Interviewer: The target is a DUF3263 domain-containing protein from Amnibacterium flavum, and the binder is a nanobody. Numbering is sequential along each chain.

Target sequence: MEDMLPPEELSLLTFQDTHPQHRGAKEAAIRTRFGIGSARFYQRVHSLVRRPDVVAEYPQLAFRILRLEESAEHRREERSRMRRVA
Starting nanobody: QVQLVESGGGLVQAGGSLRLSCAASGFTSDDDEFYWYRQAPGKEREWVAAILESLGLTRYADSVKGRFTISRDNAKNTVYLQMNSLKPEDTAVYYCNVGVVVGGVATENYWGQGTQVTVSA

Modelled complex:
């Protein structure tokens, strides 16, 4: 009954989990491994970790990726605050 | 090394409440990810709730959303699961799990021994 995440979608999540920082080499690897640009890659990852069935099947993987997104948002807010002070 | 000890389980009638505790010993930080899982007889272990205190992140399985609340007391190094409006289908052994994070990287995963929750009709 469709409870398992397809292997290609799981590969997107595991790649993000093992390569959390965005660097030039990551962008090239995304294109090579998945045939998509980095923007589409992040859009798909963002969507996947918010699906209830994905979170139920791979809760720790999904939560680690959610942590990365929340940490990035927190750093953006800190930089915005610091620019206003400077 | 982290050791986890769950407590607070027991027998309760449907509609009742229980509060589970997961006491952690050893080095943990507010960046560690804590999880509650449960396993009913003859079923696979399923995820129930997760918390990352440092970023204020909590998540819940759809089956418990609105009824269960996960929280953490960093001073006591203890994670709680407040379970309200309990149903017979909540009957299971409840397990605490921690994903230890060092320098932003998940390194190790530890399980407690579990505490039995039984909800009678």
């Amino acid at each position: 009954m469709e409870d398992m995440l397809p292997p290609e979608e799981l590969s997107l999540l595991t790649f993000q989990d093992t390569h959390p920082q965005h660097r030039g080499a990551k962008e090239a690897a995304i294109r090579t491994r998945f045939g998509i640009g980095s923007a589409r890659f992040y859009q798909r990852v963002h969507s996947l970790v918010r699906r209830p069935d994905v979170v139920a099947e791979y809760p720790q993987l999904a939560f680690r990726i959610l942590r990365l997104e929340e940490s990035a948002e927190h750093r953006r807010e800190e930089r915005s605050r610091m620019r206003r002070v400077a | 090394q982290v050791q986890l000890v769950e407590s607070g389980g027991g027998l309760v009638q449907a509609g009742g409440s229980l509060r589970l505790s997961c006491a952690a010993s050893g080095f943990t930080s507010d960046d560690d990810e804590f999880y509650w899982y449960r396993q009913a007889p003859g079923k696979e272990r399923e995820w129930v709730a997760a918390i990352l205190e440092s970023l204020g992140l909590t998540r819940y399985a759809d089956s418990v959303k609105g009824r269960f609340t996960i929280s953490r007391d960093n001073a006591k190094n203890t994670v709680y699961l407040q379970m309200n409006s309990l149903k017979p289908e909540d009957t299971a052994v409840y397990y605490c799990n921690v994903g230890v994070v060092v320098g932003g990287v998940a390194t190790e995963n530890y399980w407690g021994q579990g505490t039995q929750v039984t909800v009678s009709a």

How does the starting design sit?

Designer: It lies against a helical surface of the target where greasy residues alternate with charged ones. F63 is the hub: the binder's E33 and Y35 in CDR1, and A50, L52, L57 and R59 in CDR2, all pack on it. E33 also forms a salt bridge with the target's R67. Framework residue W47 covers V55, A56 and P59, while Y37 packs on P59 and hydrogen-bonds to Q60, as do N97 and N109 from CDR3. L55 leans on E70, V101 on R67 and A106 on R64. Structures and binding effects here are all model predictions, not laboratory findings. This design is the first current lead.

Interviewer: Could you kindly advise me whether Y35->F + R59->L weakens or strengthens the grip of this binder on the target?

Designer: It weakens it, and the predicted loss is large. In the current lead, Y35 packs on P59, Q60 and F63, and R59 in CDR2 packs on F63 and L66. The candidate has no reliable modelled pose, so its new contacts are unknown. Y35->F removes a hydroxyl and R59->L a positive charge, but the old contacts don't show why either should matter so much.

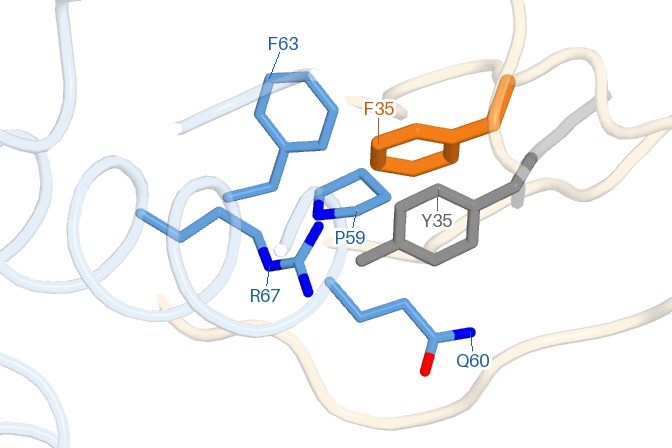
Y35->F near the target's P59, Q60, F63 and R67, with the old side chain gray, the new one orange and the target's residues blue. Each close-up shows one of several predicted models, with close polar atoms joined by dashes; the description keeps to bonds found in a majority of the models.

Interviewer: Determine whether binding rises after L52->Y + L57->G + R59->A + N109->D.

Designer: No, it falls, by a wide margin in the predictions. Three of these mutations are in CDR2, where L52 packs on F63 and R67, L57 on F63, and R59 on F63 and L66. The fourth replaces N109 in CDR3, which hydrogen-bonds to Q60. The model gives no trustworthy placement for the candidate. A likely factor is lost side-chain bulk at 57 and 59, though four mutations at once can't be separated.

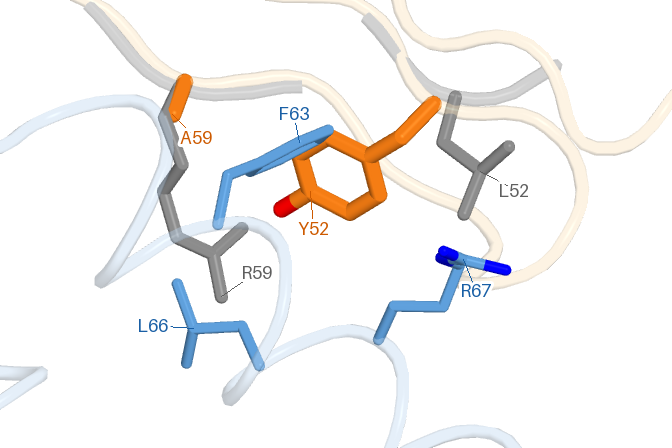
L52->Y and R59->A near the target's F63, L66 and R67, with the variant laid onto the earlier design's pose.

Interviewer: How's binding affected by Y35->L + G104->D?

Designer: Negatively, with a large predicted drop. Y35 is the CDR1 residue on P59, Q60 and F63; G104, in CDR3, only grazes R67. The candidate's pose is too uncertain to read. Leucine is greasy but has no aromatic ring, which may cost contact at 35. Aspartate could in principle attract R67, but nothing here shows that it does.

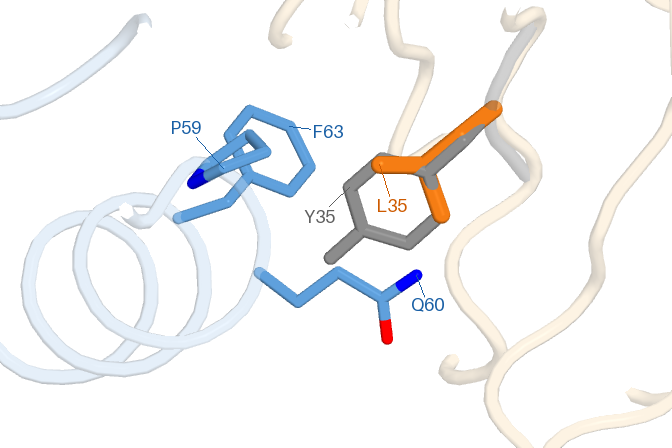
Y35->L near the target's P59, Q60 and F63, with the variant laid onto the earlier design's pose.

Interviewer: Would L52->K + L57->I strengthen how the binder grips the target?

Designer: No, it weakens the predicted grip severely. Both residues are CDR2 leucines on F63, and L52 also touches R67. No dependable pose comes with the candidate. L52->K plausibly hurts by placing a positive charge close to the positive R67. L57->I keeps the greasy character, so its share is unclear.

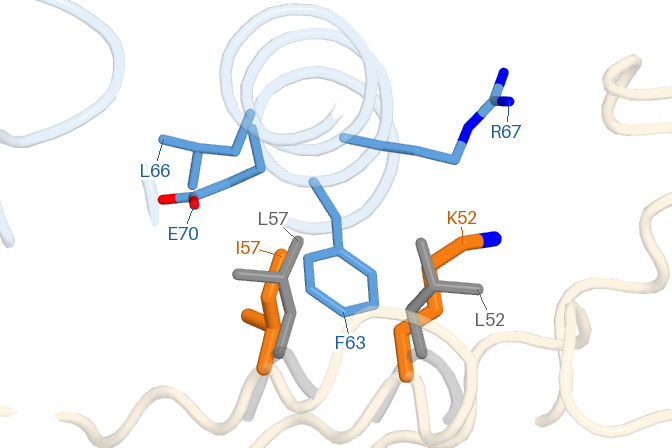
L52->K and L57->I near the target's F63, L66, R67 and E70.

Interviewer: Could you kindly advise me whether I51->Y + R59->F weakens or strengthens the grip?

Designer: It weakens it, plainly though not drastically, according to the model. I51 in CDR2 makes only slight contact with F63, whereas R59 packs on F63 and L66. How the new aromatic rings sit can't be said with confidence. Phenylalanine is greasy enough for those neighbors, so the contacts don't explain the loss.

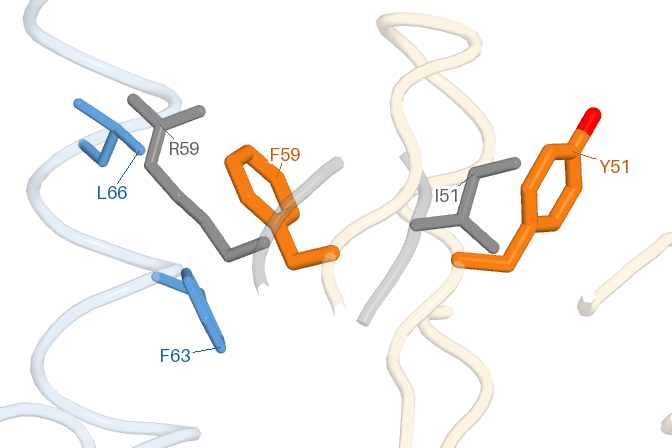
I51->Y and R59->F near the target's F63 and L66.

Interviewer: Determine whether binding rises after Y35->H + L57->R.

Designer: No, it is predicted to fall steeply. The current lead has Y35 on P59, Q60 and F63, and L57 on F63. Their replacements have no well-defined modelled position. Both are more polar than what they replace, which probably suits the greasy F63 poorly.

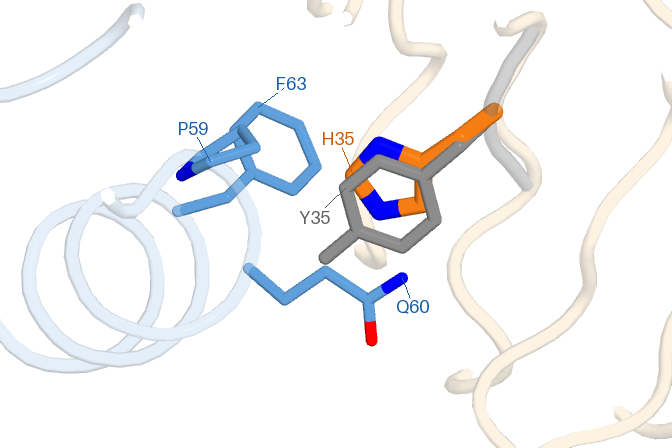
Y35->H near the target's P59, Q60 and F63, with the variant laid onto the earlier design's pose.

Interviewer: How's binding affected by V101->Y + G104->Y?

Designer: Negatively, to a clear but not extreme degree in the predictions. Both positions are in CDR3 beside R67: V101 packs on it and G104 just reaches it. The candidate's arrangement remains unresolved. Two bulky rings may crowd this spot, but that is only a guess.

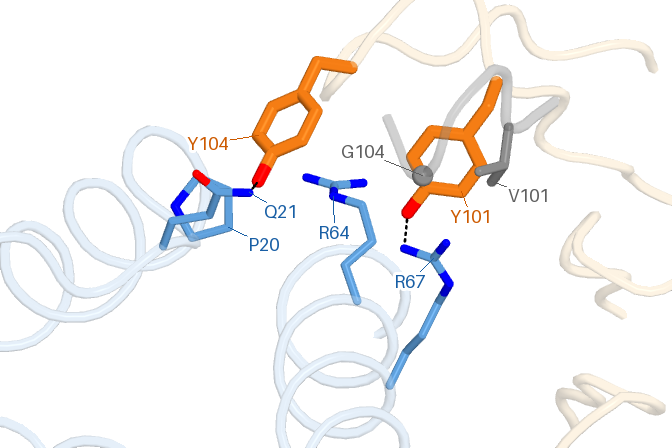
V101->Y and G104->Y near the target's P20, Q21, R64 and R67.

Interviewer: Would L55->I + V101->I strengthen how the binder grips the target?

Designer: No, predicted binding stays roughly where it was, so the current lead is kept. Here the pose is readable. At 55, in CDR2, isoleucine holds the contact with E70 and adds one with R67. At 101, isoleucine has only a light touch on R64 and R67, where valine packs on R67. All the side chains involved are greasy and similar in size, which fits the small effect.

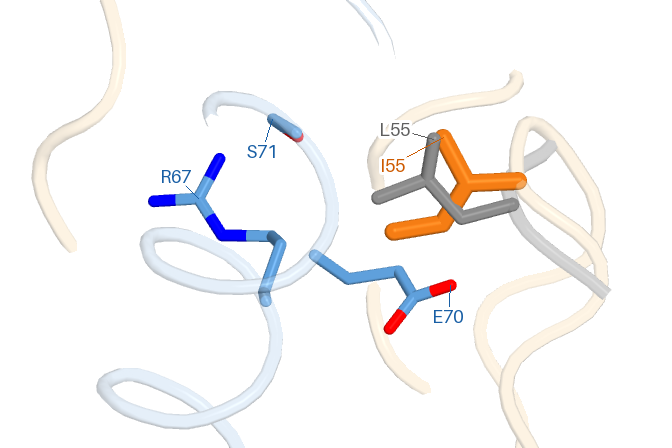
L55->I near the target's R67, E70 and S71.

Interviewer: Could you kindly advise me whether E33->Q + L52->W weakens or strengthens the grip?

Designer: It weakens it, with a large predicted loss. E33 packs on F63 and has its salt bridge with R67; L52 packs on the same two target residues. The candidate's contacts can't be assigned. Glutamine has no charge, so that salt bridge cannot form, while tryptophan is much bulkier than leucine. Either change could contribute.

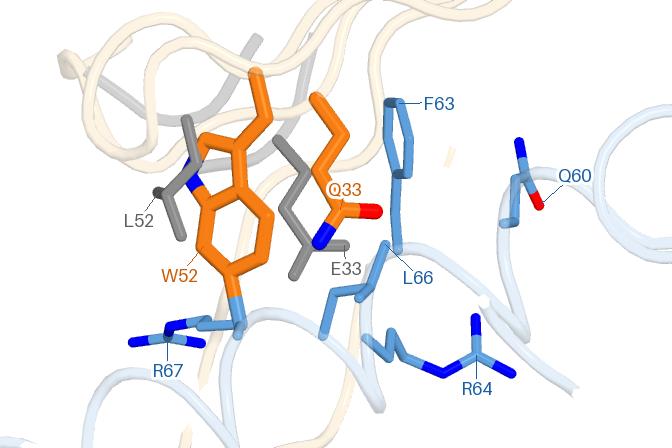
E33->Q and L52->W near the target's Q60, F63, R64, L66 and R67.

Interviewer: Determine whether binding rises after E33->D + R59->N.

Designer: No, a plain fall is predicted. E33 gives way to a shorter residue with the same charge, and R59, on F63 and L66, to a smaller, neutral one. The model is unsure where either ends up. Reduced reach at both positions is a reasonable suspicion, no more.

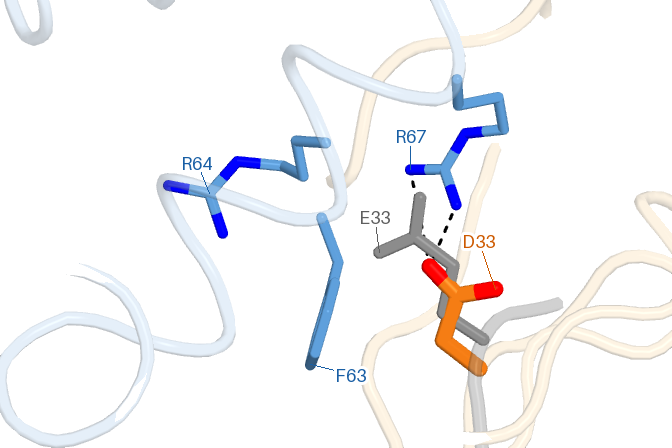
E33->D near the target's F63, R64 and R67.

Interviewer: How's binding affected by L55->V + G104->D?

Designer: Negatively, by a clear predicted margin, even though the contacts look respectable. V55 still packs on E70, the backbone of D104 hydrogen-bonds to R67, and the neighboring V105 now packs on P20. Valine is smaller than leucine, but the listed contacts don't account for the loss.

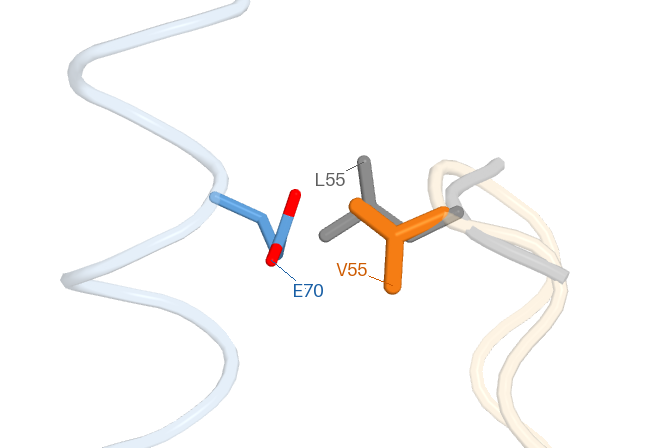
L55->V near the target's E70, with the old binder laid onto the new pose.

Interviewer: Would L55->G + G104->P strengthen how the binder grips the target?

Designer: No, the predicted grip is much weaker. L55 packs on E70, and G104 brushes R67. The candidate's pose is not well determined. Glycine has no side chain to replace leucine's contact, which may be part of the cost; the effect of proline isn't isolated.

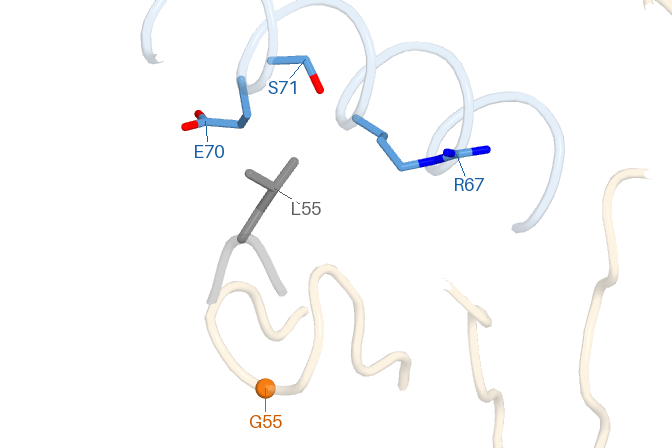
L55->G near the target's R67, E70 and S71, with the variant laid onto the earlier design's pose.

Interviewer: Could you kindly advise me whether Y35->W + L57->H weakens or strengthens the grip?

Designer: It weakens it, again heavily in the predictions. Y35 loses its place on P59, Q60 and F63 to a larger aromatic, and L57, on F63, to a more polar residue. Neither newcomer can be placed securely. Size at 35 and polarity at 57 are both plausible problems.

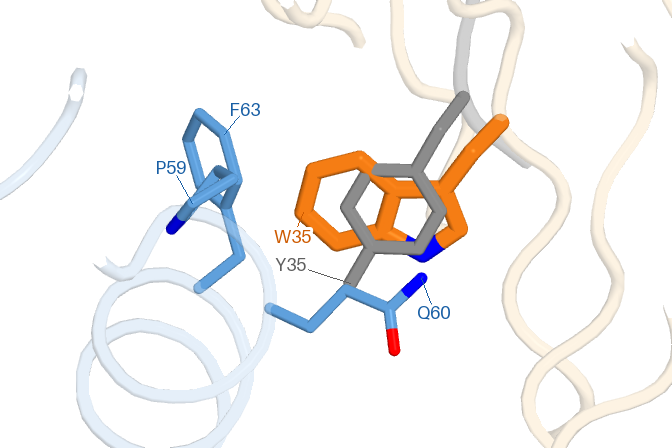
Y35->W near the target's P59, Q60 and F63.

Interviewer: Determine whether binding rises after L52->V + G103->N.

Designer: Yes, it is predicted to rise clearly, and both mutations carry forward into a new current lead. V52 keeps the contacts with F63 and R67 using a smaller greasy side chain. N103, in CDR3, has no steady target contact, as G103 had none. Around them, E33 and L57 now pack on R67, and G104's backbone hydrogen-bonds to it. The compact valine may let neighbors close in, but the two mutations aren't separated.

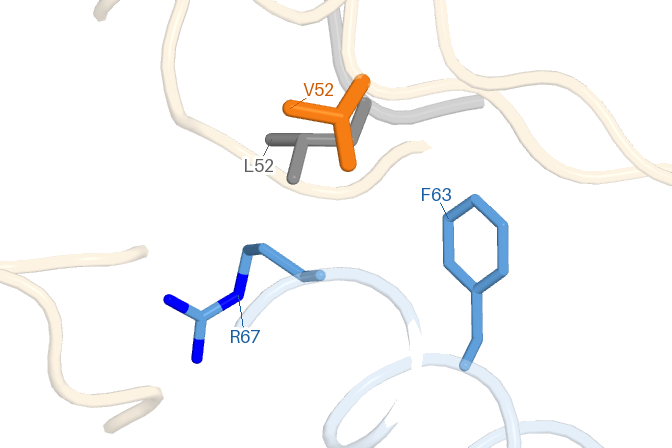
L52->V near the target's F63 and R67.

Interviewer: How's binding affected by E33->L + V105->L, on top of that lead?

Designer: Positively, by a clear predicted step, so both are kept. E33 packs on F63, R64 and R67 and has the salt bridge with R67. L33 gives up that bridge but keeps all three packing contacts. In CDR3, V105 scarcely meets R67, while L105 packs on P20. W47 regains A56 and T107 reaches R64, though L57 loses R67 and A106 loses R64. Greasy contact seems able to stand in for the charge at 33.

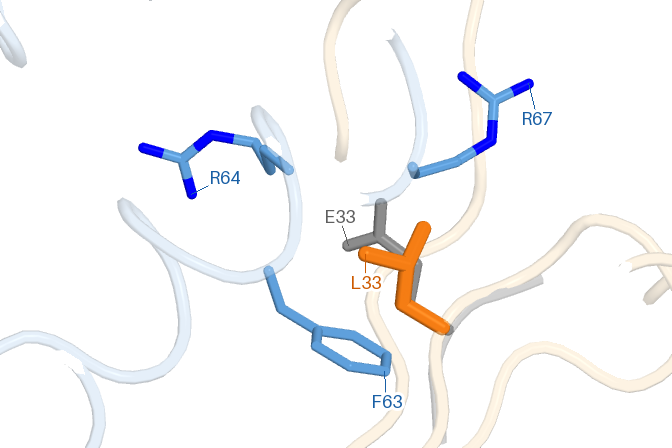
E33->L near the target's F63, R64 and R67.

Interviewer: Would S54->G + G99->E + G104->D + E108->G strengthen how the binder grips the target?

Designer: Yes, it strengthens predicted binding clearly, and all four are carried forward. In CDR3, E99 packs on Q60 and R64 and forms a salt bridge with R64, where G99 had no steady contact. D104 replaces a backbone hydrogen bond to R67 with a salt bridge, and packs on P20 and L68. Positions 54, in CDR2, and 108, in CDR3, have no steady contact before or after. L57 regains R67 but loses E70, R59 still reaches L66, and W47 and T107 lose A56 and R64. Two new negative charges facing arginines are the likeliest help.

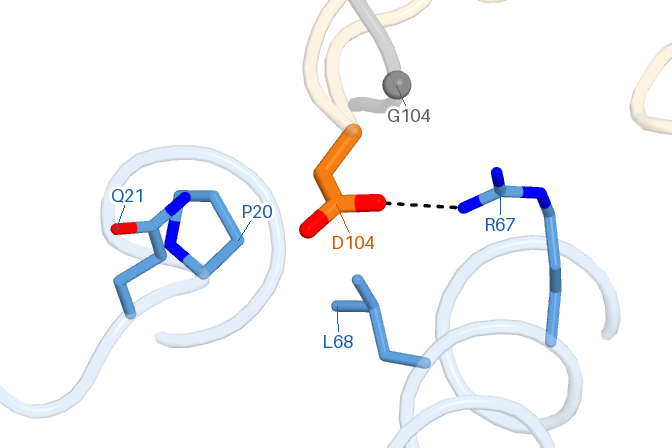
G104->D near the target's P20, Q21, R67 and L68.

Interviewer: Which design stands as the overall best?

Designer: This last one, with L52->V, G103->N, E33->L, V105->L, S54->G, G99->E, G104->D and E108->G together. It is predicted to bind far better than the starting design.

Final nanobody: QVQLVESGGGLVQAGGSLRLSCAASGFTSDDDLFYWYRQAPGKEREWVAAIVEGLGLTRYADSVKGRFTISRDNAKNTVYLQMNSLKPEDTAVYYCNVEVVVNDLATGNYWGQGTQVTVSA

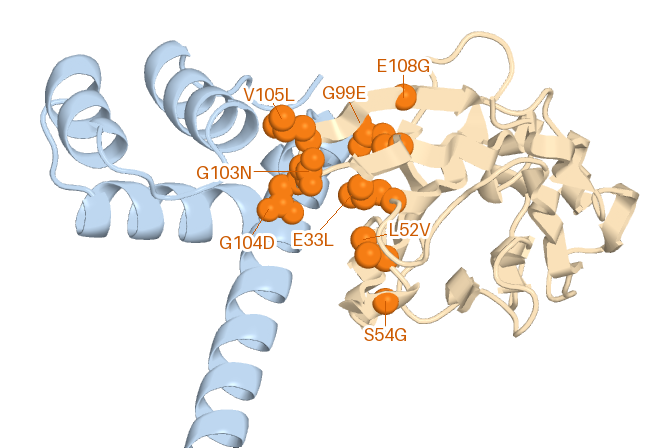
The whole final complex, with the target pale blue, the binder pale orange, and the side chains that differ from the start as orange spheres.

Interviewer: So what does this target want from a binder?

Designer: The predictions favor a greasy center with negative charge beside it. Around F63, they favor tyrosine at 35, leucine at 57, and a compact valine at 52 rather than lysine, tyrosine or tryptophan. Every candidate that changes 35 or 57 is predicted to do worse, though always alongside other mutations. The same holds for R59, even though it sits near the target's R50, a like charge.

At 33, leucine does well in the later lead, while glutamine and aspartate appear in weaker candidates from the start. At 55, leucine or isoleucine looks suitable; valine and glycine come with losses. L105 suits P20.

Toward R64 and R67, acids at 99 and 104 look useful. Context matters, though: G104->D also appears in two weaker candidates, each with another mutation. Y37, N97 and N109 supply hydrogen bonds to Q60 and are best left alone. What to avoid, on these predictions, is positive charge near R67, polar replacements facing F63, and lost bulk at 55. Since the mutations arrive in groups, each lesson is a lead to test singly, not a rule.